# Designing a minibinder for a replication initiator A domain

The target is the Replication initiator A N-terminal domain-containing protein from Eubacterium.

Target sequence: MLFDYFYGVEAEQYNFIRLPKLLMTQKEYCDISLESKLLYGLLLDRMSSSGKNKWVDEEERVYVIFPLTEIQKMMGVSKKKAMADLSELEEHGLIVRKHRGYRLPDVIYLMNLVA

Starting binder sequence: GRRRRERRRERAVRRFFRRSMVEALEQLRELVREVDPSQRDDLYELAELNFKVFLNRVLQHLVARGLLSAEAADRIRADMQREFAEYVEEIRRE

Structure prediction before any mutation:
Amino acid sequence: MLFDYFYGVEAEQYNFIRLPKLLMTQKEYCDISLESKLLYGLLLDRMSSSGKNKWVDEEERVYVIFPLTEIQKMMGVSKKKAMADLSELEEHGLIVRKHRGYRLPDVIYLMNLVA
Amino acid sequence: GRRRRERRRERAVRRFFRRSMVEALEQLRELVREVDPSQRDDLYELAELNFKVFLNRVLQHLVARGLLSAEAADRIRADMQREFAEYVEEIRRE
Repeated sequence: MLFDYFYGVEAEQYNFIRLPKLLMTQKEYCDISLESKLLYGLLLDRMSSSGKNKWVDEEERVYVIFPLTEIQKMMGVSKKKAMADLSELEEHGLIVRKHRGYRLPDVIYLMNLVA
Repeated sequence: GRRRRERRRERAVRRFFRRSMVEALEQLRELVREVDPSQRDDLYELAELNFKVFLNRVLQHLVARGLLSAEAADRIRADMQREFAEYVEEIRRE
């Protein structure tokens, strides 16, 4: 069965994004928009793939590279909205962004959630 | 032919998303019990957004790999979003 086999292989590659309970339940995060909370979850999912092999800086900090256009496509939002969501996360201290020279996507460091 | 194979592939992709809906709805039910009641409406909206993001991630990869046409992906996205919203509404009324 071609599609059943295809489905099984694809299921292993695609995980439903689980949102952190702390982000959903803690009072200090209640002011963060729903879209920004989802973006943080997407960044966490990408970071778990990154930390194994590739995206570690010279100080051994794990980072992600997530082009704005990919965020737009995955979340189904405008460029302005994706930028606003990233800014909201940064304003709340949940991410730190670092520019990397010409035409390279920003490096994004995720900060641990505080219990 | 080609149209028949494409329809068969579409059905398999839809079946995959429907199974994923079960997992998403289980997560929603658990969170509904744990969040403050004043946050429940936001939670239902977030569940729909989270499923939409999952749809986009999977469909983007299938289209990029030539396994699904962009037109088919658009139809599947719309249908699965509608189906998920109906289930979320059922949970809201519970």

None of these binders has been made or tested, and all structures and binding effects described here are computed.

## The binder's two helices

Step 1. What does Asn50→Met, in binder helix 2, do to the starting design?

Prediction: The edit is computed to be unfavorable. Neither design settles into a reliable position on the target, so there are no contacts to explain the difference. The starting design is kept.

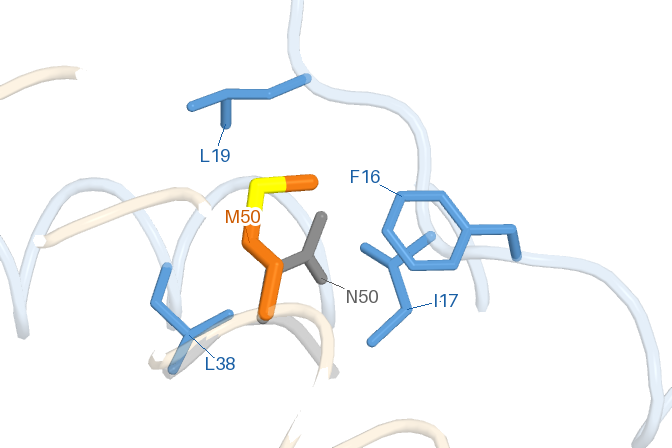
Asn50→Met near target Phe16, Ile17, Leu19 and Leu38, with the old side chain gray, the new one orange and target residues blue. In every panel, a dashed line is a polar contact in that particular model; the discussion ignores those that don't recur across predictions.

Step 2. How do Ala12→Glu, Arg15→Ala and Glu23→Pro in helix 1 fare with Phe54→His in helix 2?

Prediction: They bring a large predicted gain and give the best design so far. The binder now docks in a defined way. Glu12 lies against target Leu2 and hydrogen-bonds to its backbone, His54 packs against target Phe16, and Pro23 grazes target Phe16 and Arg18. Ala15 makes no lasting contact. No single edit can be credited, and all four carry forward.

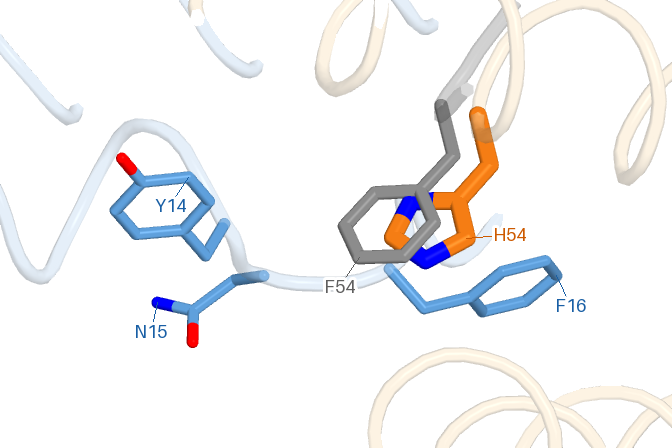
Phe54→His beside target Tyr14, Asn15 and Phe16.

Step 3. What follows from Gln27→Ser in helix 1 with Asn50→His?

Prediction: The pair is predicted to diminish binding and is dropped. Gln27 rests on target Arg18 and hydrogen-bonds to the target's Leu19 backbone, and the shorter serine does neither. Binder Glu30 also loses its salt bridge to Arg18. His50 preserves the asparagine's packing and its hydrogen bond to the target's Ile17 backbone, so suspicion falls more on position 27.

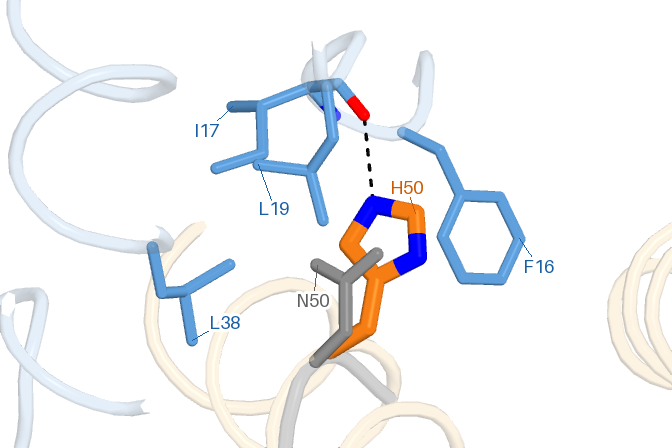
Asn50→His among target Phe16, Ile17, Leu19 and Leu38.

## Around the target's Met74, Phe16 and Arg18

Step 4. How does Asn56→Arg in helix 2 affect the complex?

Prediction: The predicted effect is positive, and Arg56 joins the best design so far. Asn56 packs on target Met74 and hydrogen-bonds to its backbone. Arginine gives up that bond but keeps the packing and extends it to target Gly76. Its longer reach may help, as may new contacts from binder Leu31, Val35 and Leu43 to target Lys21, Thr25 and Met24, respectively.

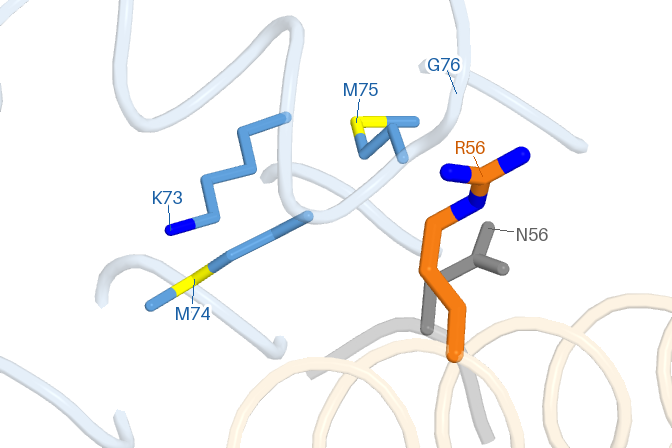
Arg56 replacing Asn56 beside target Lys73, Met74, Met75 and Gly76.

Step 5. What happens with Ala24→Asp in helix 1 and Leu62→Met in helix 2?

Prediction: They are predicted to destabilize the complex severely, and neither is kept. Asp24 still touches target Phe16, but sets a charge against an aromatic ring where alanine offers a methyl group. Nearby, binder Gln27 and Glu30 lose their hold on target Arg18 and Leu19. Met62 only brushes target Phe3, against which leucine packs. Either edit could contribute.

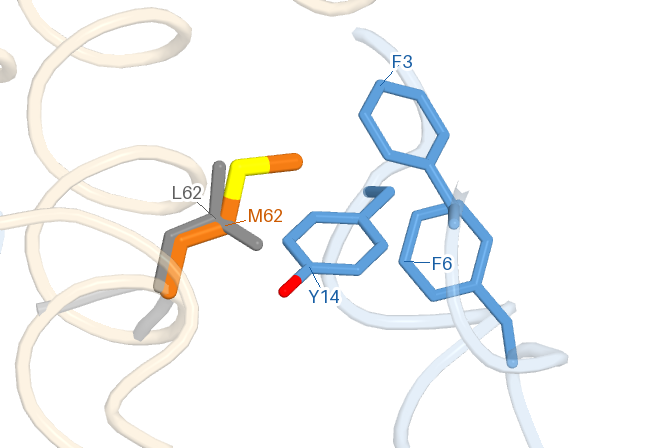
Leu62→Met near target Phe3, Phe6 and Tyr14.

Step 6. What is the effect of Gln27→Trp with Asp introduced in helix 2 by His61→Asp?

Prediction: Together they are predicted to boost binding, and both enter the best design so far. Trp27 retains the Arg18 contact and the hydrogen bond to the Leu19 backbone, while its broad ring adds packing on target Leu19 and Met24. Asp61, like histidine, packs on and hydrogen-bonds to target Tyr14, which now also bonds to binder Arg65. The added hydrophobic cover is a plausible cause, though the edits are not tested separately.

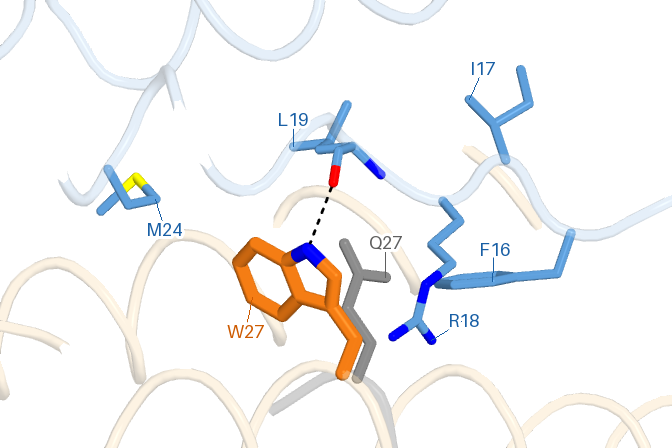
Gln27→Trp with target Phe16, Ile17, Arg18, Leu19 and Met24.

## The target's N-terminal end and the binder's helix 2

Step 7. How does Glu12→Ile fare alongside Leu62→Met?

Prediction: The result is a predicted loss, so both are discarded. Glu12 by now only skims target Phe3, whereas isoleucine packs on target Phe3 and Tyr7. Position 62 trades light contact with target Phe6 and Tyr14 for packing on Val9. However, binder Trp27 leaves target Met24, Asp42 leaves target Leu34, and Arg65 loses its bond to Tyr14. These losses may outweigh the local gains.

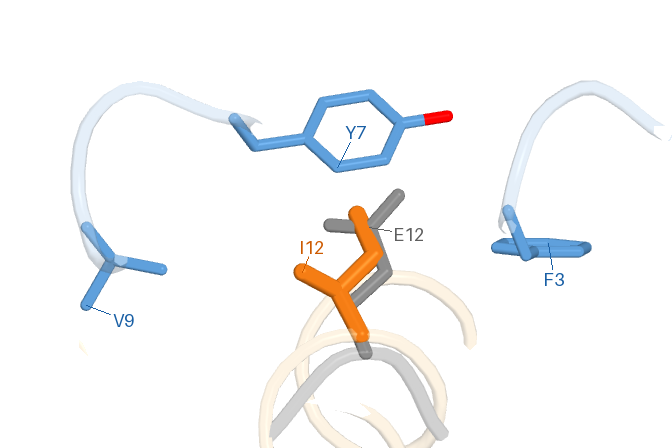
Glu12→Ile near target Phe3, Tyr7 and Val9.

Step 8. What comes of Arg57→His in helix 2 with Leu67→Ile in the following loop?

Prediction: The computed effect is about neutral, and the edits are not adopted. Arg57 packs on target Ile17, Leu42 and Met74 and forms a salt bridge with target Asp45. Histidine keeps only Met74. Position 67 exchanges packing on target Leu2 for a faint touch on Phe3. A new salt bridge from binder Arg65 to target Glu10 may compensate, but the contacts do not fully explain the tolerance.

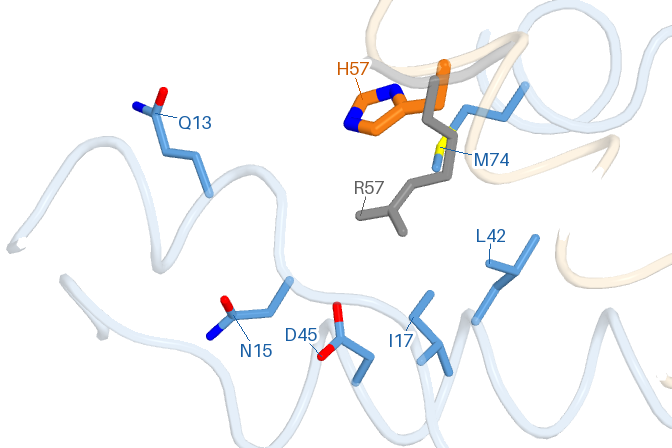
Arg57→His amid target Gln13, Asn15, Ile17, Leu42, Asp45 and Met74.

## The target's Tyr14–Leu19 loop

Step 9. What do Phe16→His and Glu26→Met in helix 1 do with Asn50→Ile and Arg56→Ser?

Prediction: The set is computed to be strongly unfavorable and is rejected. Binder His16 loses the phenylalanine's packing on target Tyr14. Ile50 packs on the target loop but has no polar side-chain group to bond with the Ile17 backbone. Ser56 loses the arginine's contact with target Gly76 and its current hydrogen bond to the target's Lys73 backbone. Position 26 makes no stable contact either way. The blame cannot be divided.

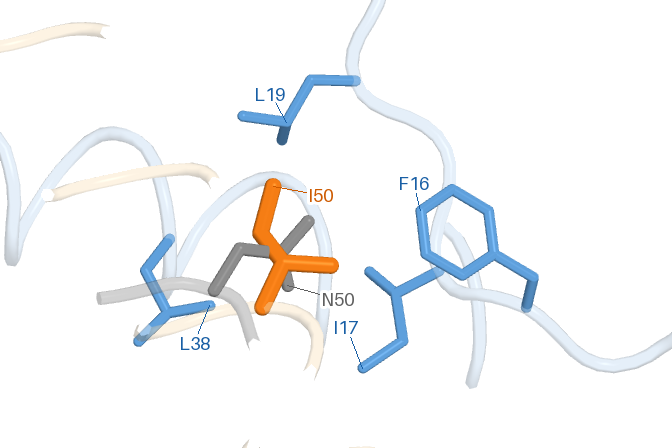
Asn50→Ile among target Phe16, Ile17, Leu19 and Leu38.

Step 10. What does Ala24→Gly do alone?

Prediction: Removing this methyl group causes a large predicted loss, so alanine stays. Ala24 packs on target Phe16, which glycine hardly reaches. Binder Pro23 also loses that ring, and Trp27 loses target Arg18 and Met24, despite new contacts elsewhere. Alanine probably supplies both a snug nonpolar fit and helix stability, and neither glycine nor aspartate matches it in those roles.

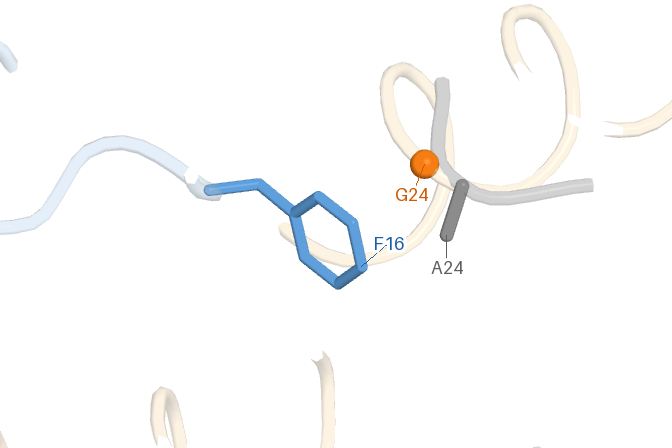
Ala24→Gly next to target Phe16.

Step 11. How does Asn50→Thr fare alone?

Prediction: It is predicted to diminish binding sharply and is not kept. Threonine packs on target Phe16, Ile17 and Leu38, but the hydrogen bond to the Ile17 backbone disappears. Binder Pro23 and Trp27 lose packing too. This single edit suggests that position 50 needs a polar group with the right reach, which threonine's short, branched side chain seems to lack.

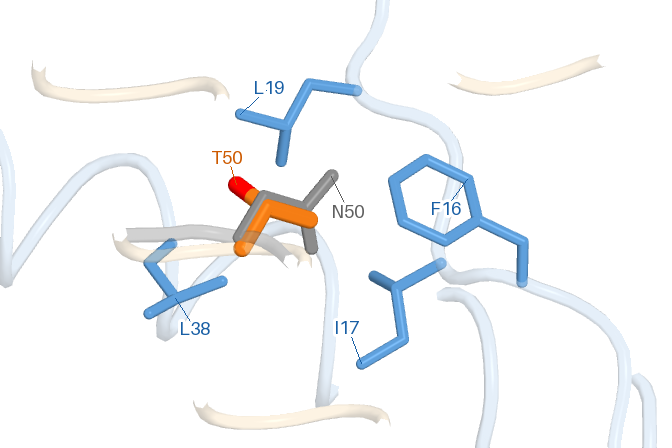
Asn50→Thr with target Phe16, Ile17, Leu19 and Leu38.

## The target's helices

Step 12. What results from Arg9→Asn in helix 1 and Gln60→Asn in helix 2?

Prediction: Predicted binding is essentially unchanged, and the best design so far stands. Asn9 picks up target Leu2, where arginine has no lasting contact. The shortened residue 60 loses its hydrogen bond to the target's Lys73 backbone and only grazes that residue. The effects may cancel, or both may be minor.

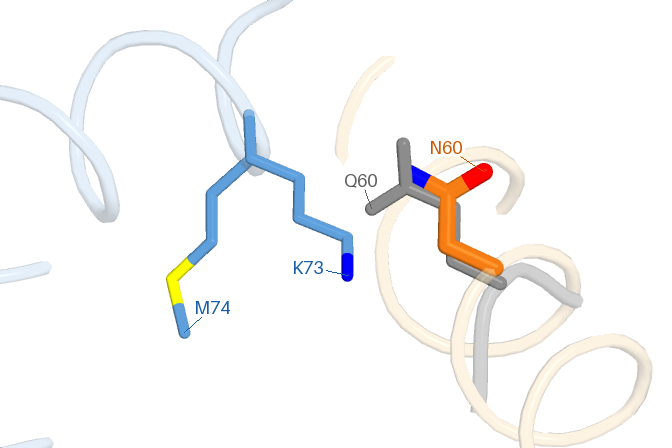
Gln60→Asn beside target Lys73 and Met74.

Step 13. What about Leu49→Lys with Leu62→Ile, both in helix 2?

Prediction: The predicted effect is negative, and both leucines stay. Leu49 packs on target Leu34, Glu35 and Leu38. Lysine keeps the two leucine contacts but loses Glu35 rather than forming a salt bridge, so its charge may be poorly accommodated. Ile62 loses the light contacts with target Phe6 and Tyr14, and binder Val53 comes away from target Leu38.

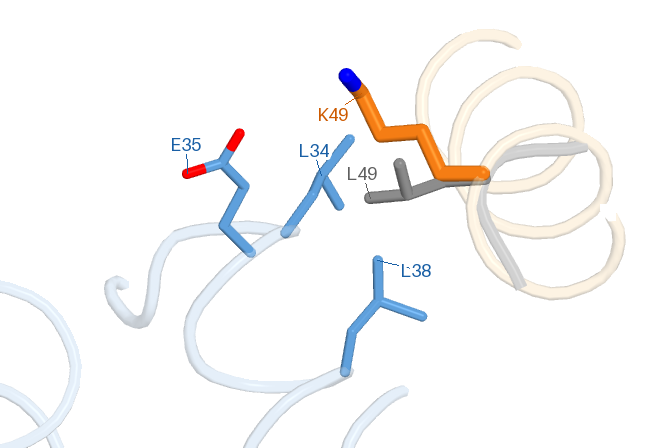
Leu49→Lys facing target Leu34, Glu35 and Leu38.

Step 14. How do Leu31→Phe in helix 1 and Phe51→Tyr in helix 2 affect the complex?

Prediction: They are predicted to destabilize it and are set aside. Phe31 adds target Pro20 to the leucine's contacts with Lys21 and Met24, and Tyr51 still packs on target Phe16. Yet binder Glu30, Asp42 and Leu43 lose packing on target Lys21, Leu34 and Met24, respectively. The extra bulk may displace neighbors, although the contacts leave the cause uncertain.

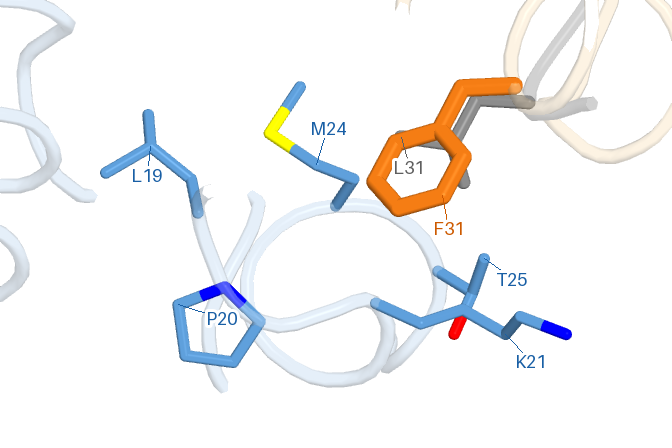
Leu31→Phe near target Leu19, Pro20, Lys21, Met24 and Thr25.

## The target's Leu19 and Tyr14 surfaces

Step 15. What happens with Leu46→His and Asn50→Val in helix 2?

Prediction: The pair is computed to be highly unfavorable and is dropped. The binder no longer has a dependable placement. Leu46 normally spans target Leu19, Met24 and Leu34, a hydrophobic patch that probably suits histidine poorly. Valine's side chain cannot supply the hydrogen bond of Asn50. Either change could be responsible.

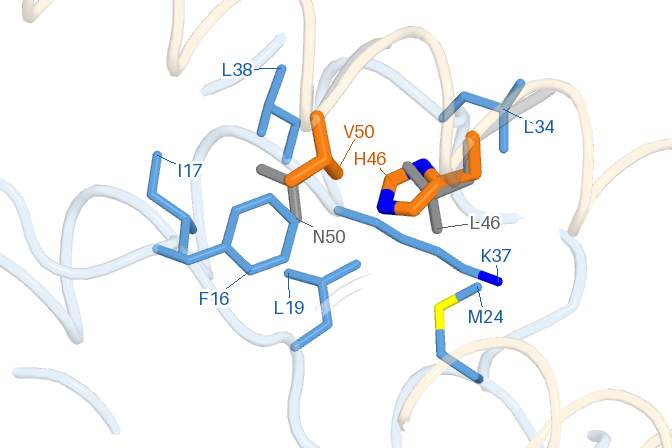
Leu46→His and Asn50→Val with target Phe16, Ile17, Leu19, Met24, Leu34, Lys37 and Leu38.

Step 16. What does the binder edit Phe16→Tyr do alone?

Prediction: A predicted loss follows, so phenylalanine remains. Tyrosine gains a hydrogen bond to the target's Tyr14 backbone but gives up the packing on that residue. Binder Pro23, Trp27 and Asp42 also lose contacts. The new bond apparently does not repay the lost packing.

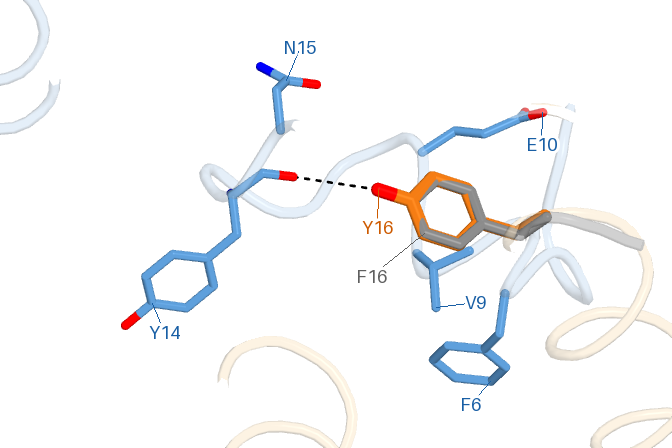
Binder Phe16→Tyr near target Phe6, Val9, Glu10, Tyr14 and Asn15.

Step 17. How do Phe16→Leu, Phe51→Trp, Asp61→Phe and Arg65→Leu fare together?

Prediction: They are predicted to destabilize the complex greatly and are rejected. No trustworthy docking remains. The edits replace three binder residues that engage target Tyr14, two of them through hydrogen bonds, and enlarge residue 51 against target Phe16. Losing the Tyr14 cluster is a plausible cause, but no edit is isolated.

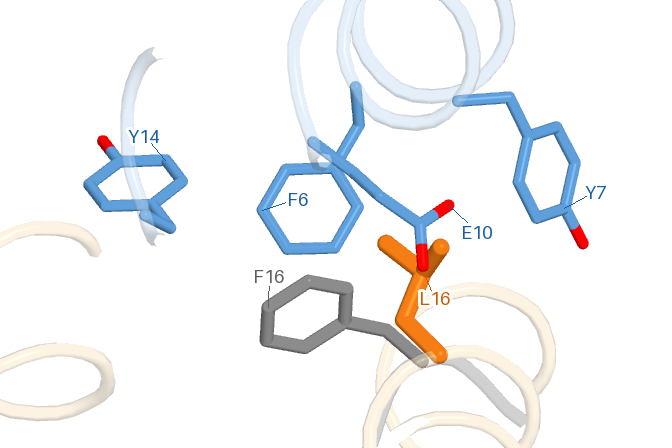
Binder Phe16→Leu, overlaid on the earlier design's pose, with target Phe6, Tyr7, Glu10 and Tyr14.

## What this target wants

The best design overall comes from step 6 and carries Ala12→Glu, Arg15→Ala, Glu23→Pro, Gln27→Trp, Phe54→His, Asn56→Arg and His61→Asp. Its interface is confidently modelled, and its predicted binding is far better than that of the starting design.

Final binder sequence: GRRRRERRREREVRAFFRRSMVPALEWLRELVREVDPSQRDDLYELAELNFKVHLRRVLQDLVARGLLSAEAADRIRADMQREFAEYVEEIRRE

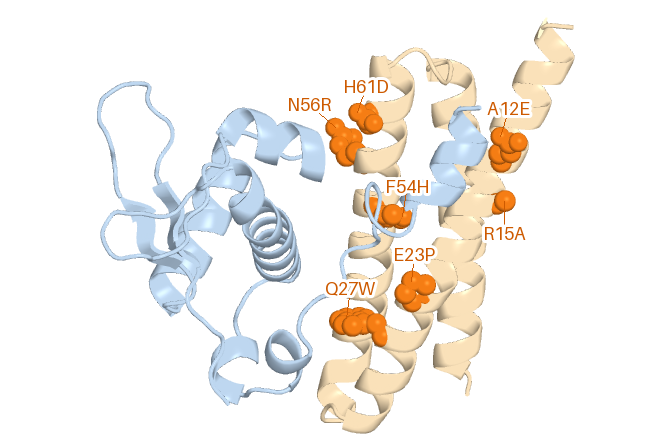
The whole final complex, with the target pale blue, the binder pale orange and side chains that differ from the start as orange spheres.

The predictions favor a binder that grips the target's Tyr14–Leu19 loop. Single edits give the clearest evidence: alanine at 24 against target Phe16, asparagine at 50 bonding to the target's Ile17 backbone, and phenylalanine at 16 packing on target Tyr14. Arginine at 56 also outperforms asparagine beside the target's Lys73–Gly76 stretch.

Combined edits give less certain support for tryptophan at 27 over target Arg18, Leu19 and Met24, leucines at 31, 46 and 49 on the neighboring hydrophobic surface, and hydrogen-bonding residues at 61 and 65 around Tyr14. Binder Pro23, Phe51 and His54 complete the enclosure of target Phe16. Positions 9, 57, 60 and 67 appear more tolerant in the pairs tried.

The predictions argue against glycine at 24, tyrosine at 16 and residues at 50 that cannot make the backbone hydrogen bond. More tentatively, they disfavor charge at 24 or 49 and histidine at 46. Added local contacts are not enough when the packing around target Phe16 and Met24 is lost.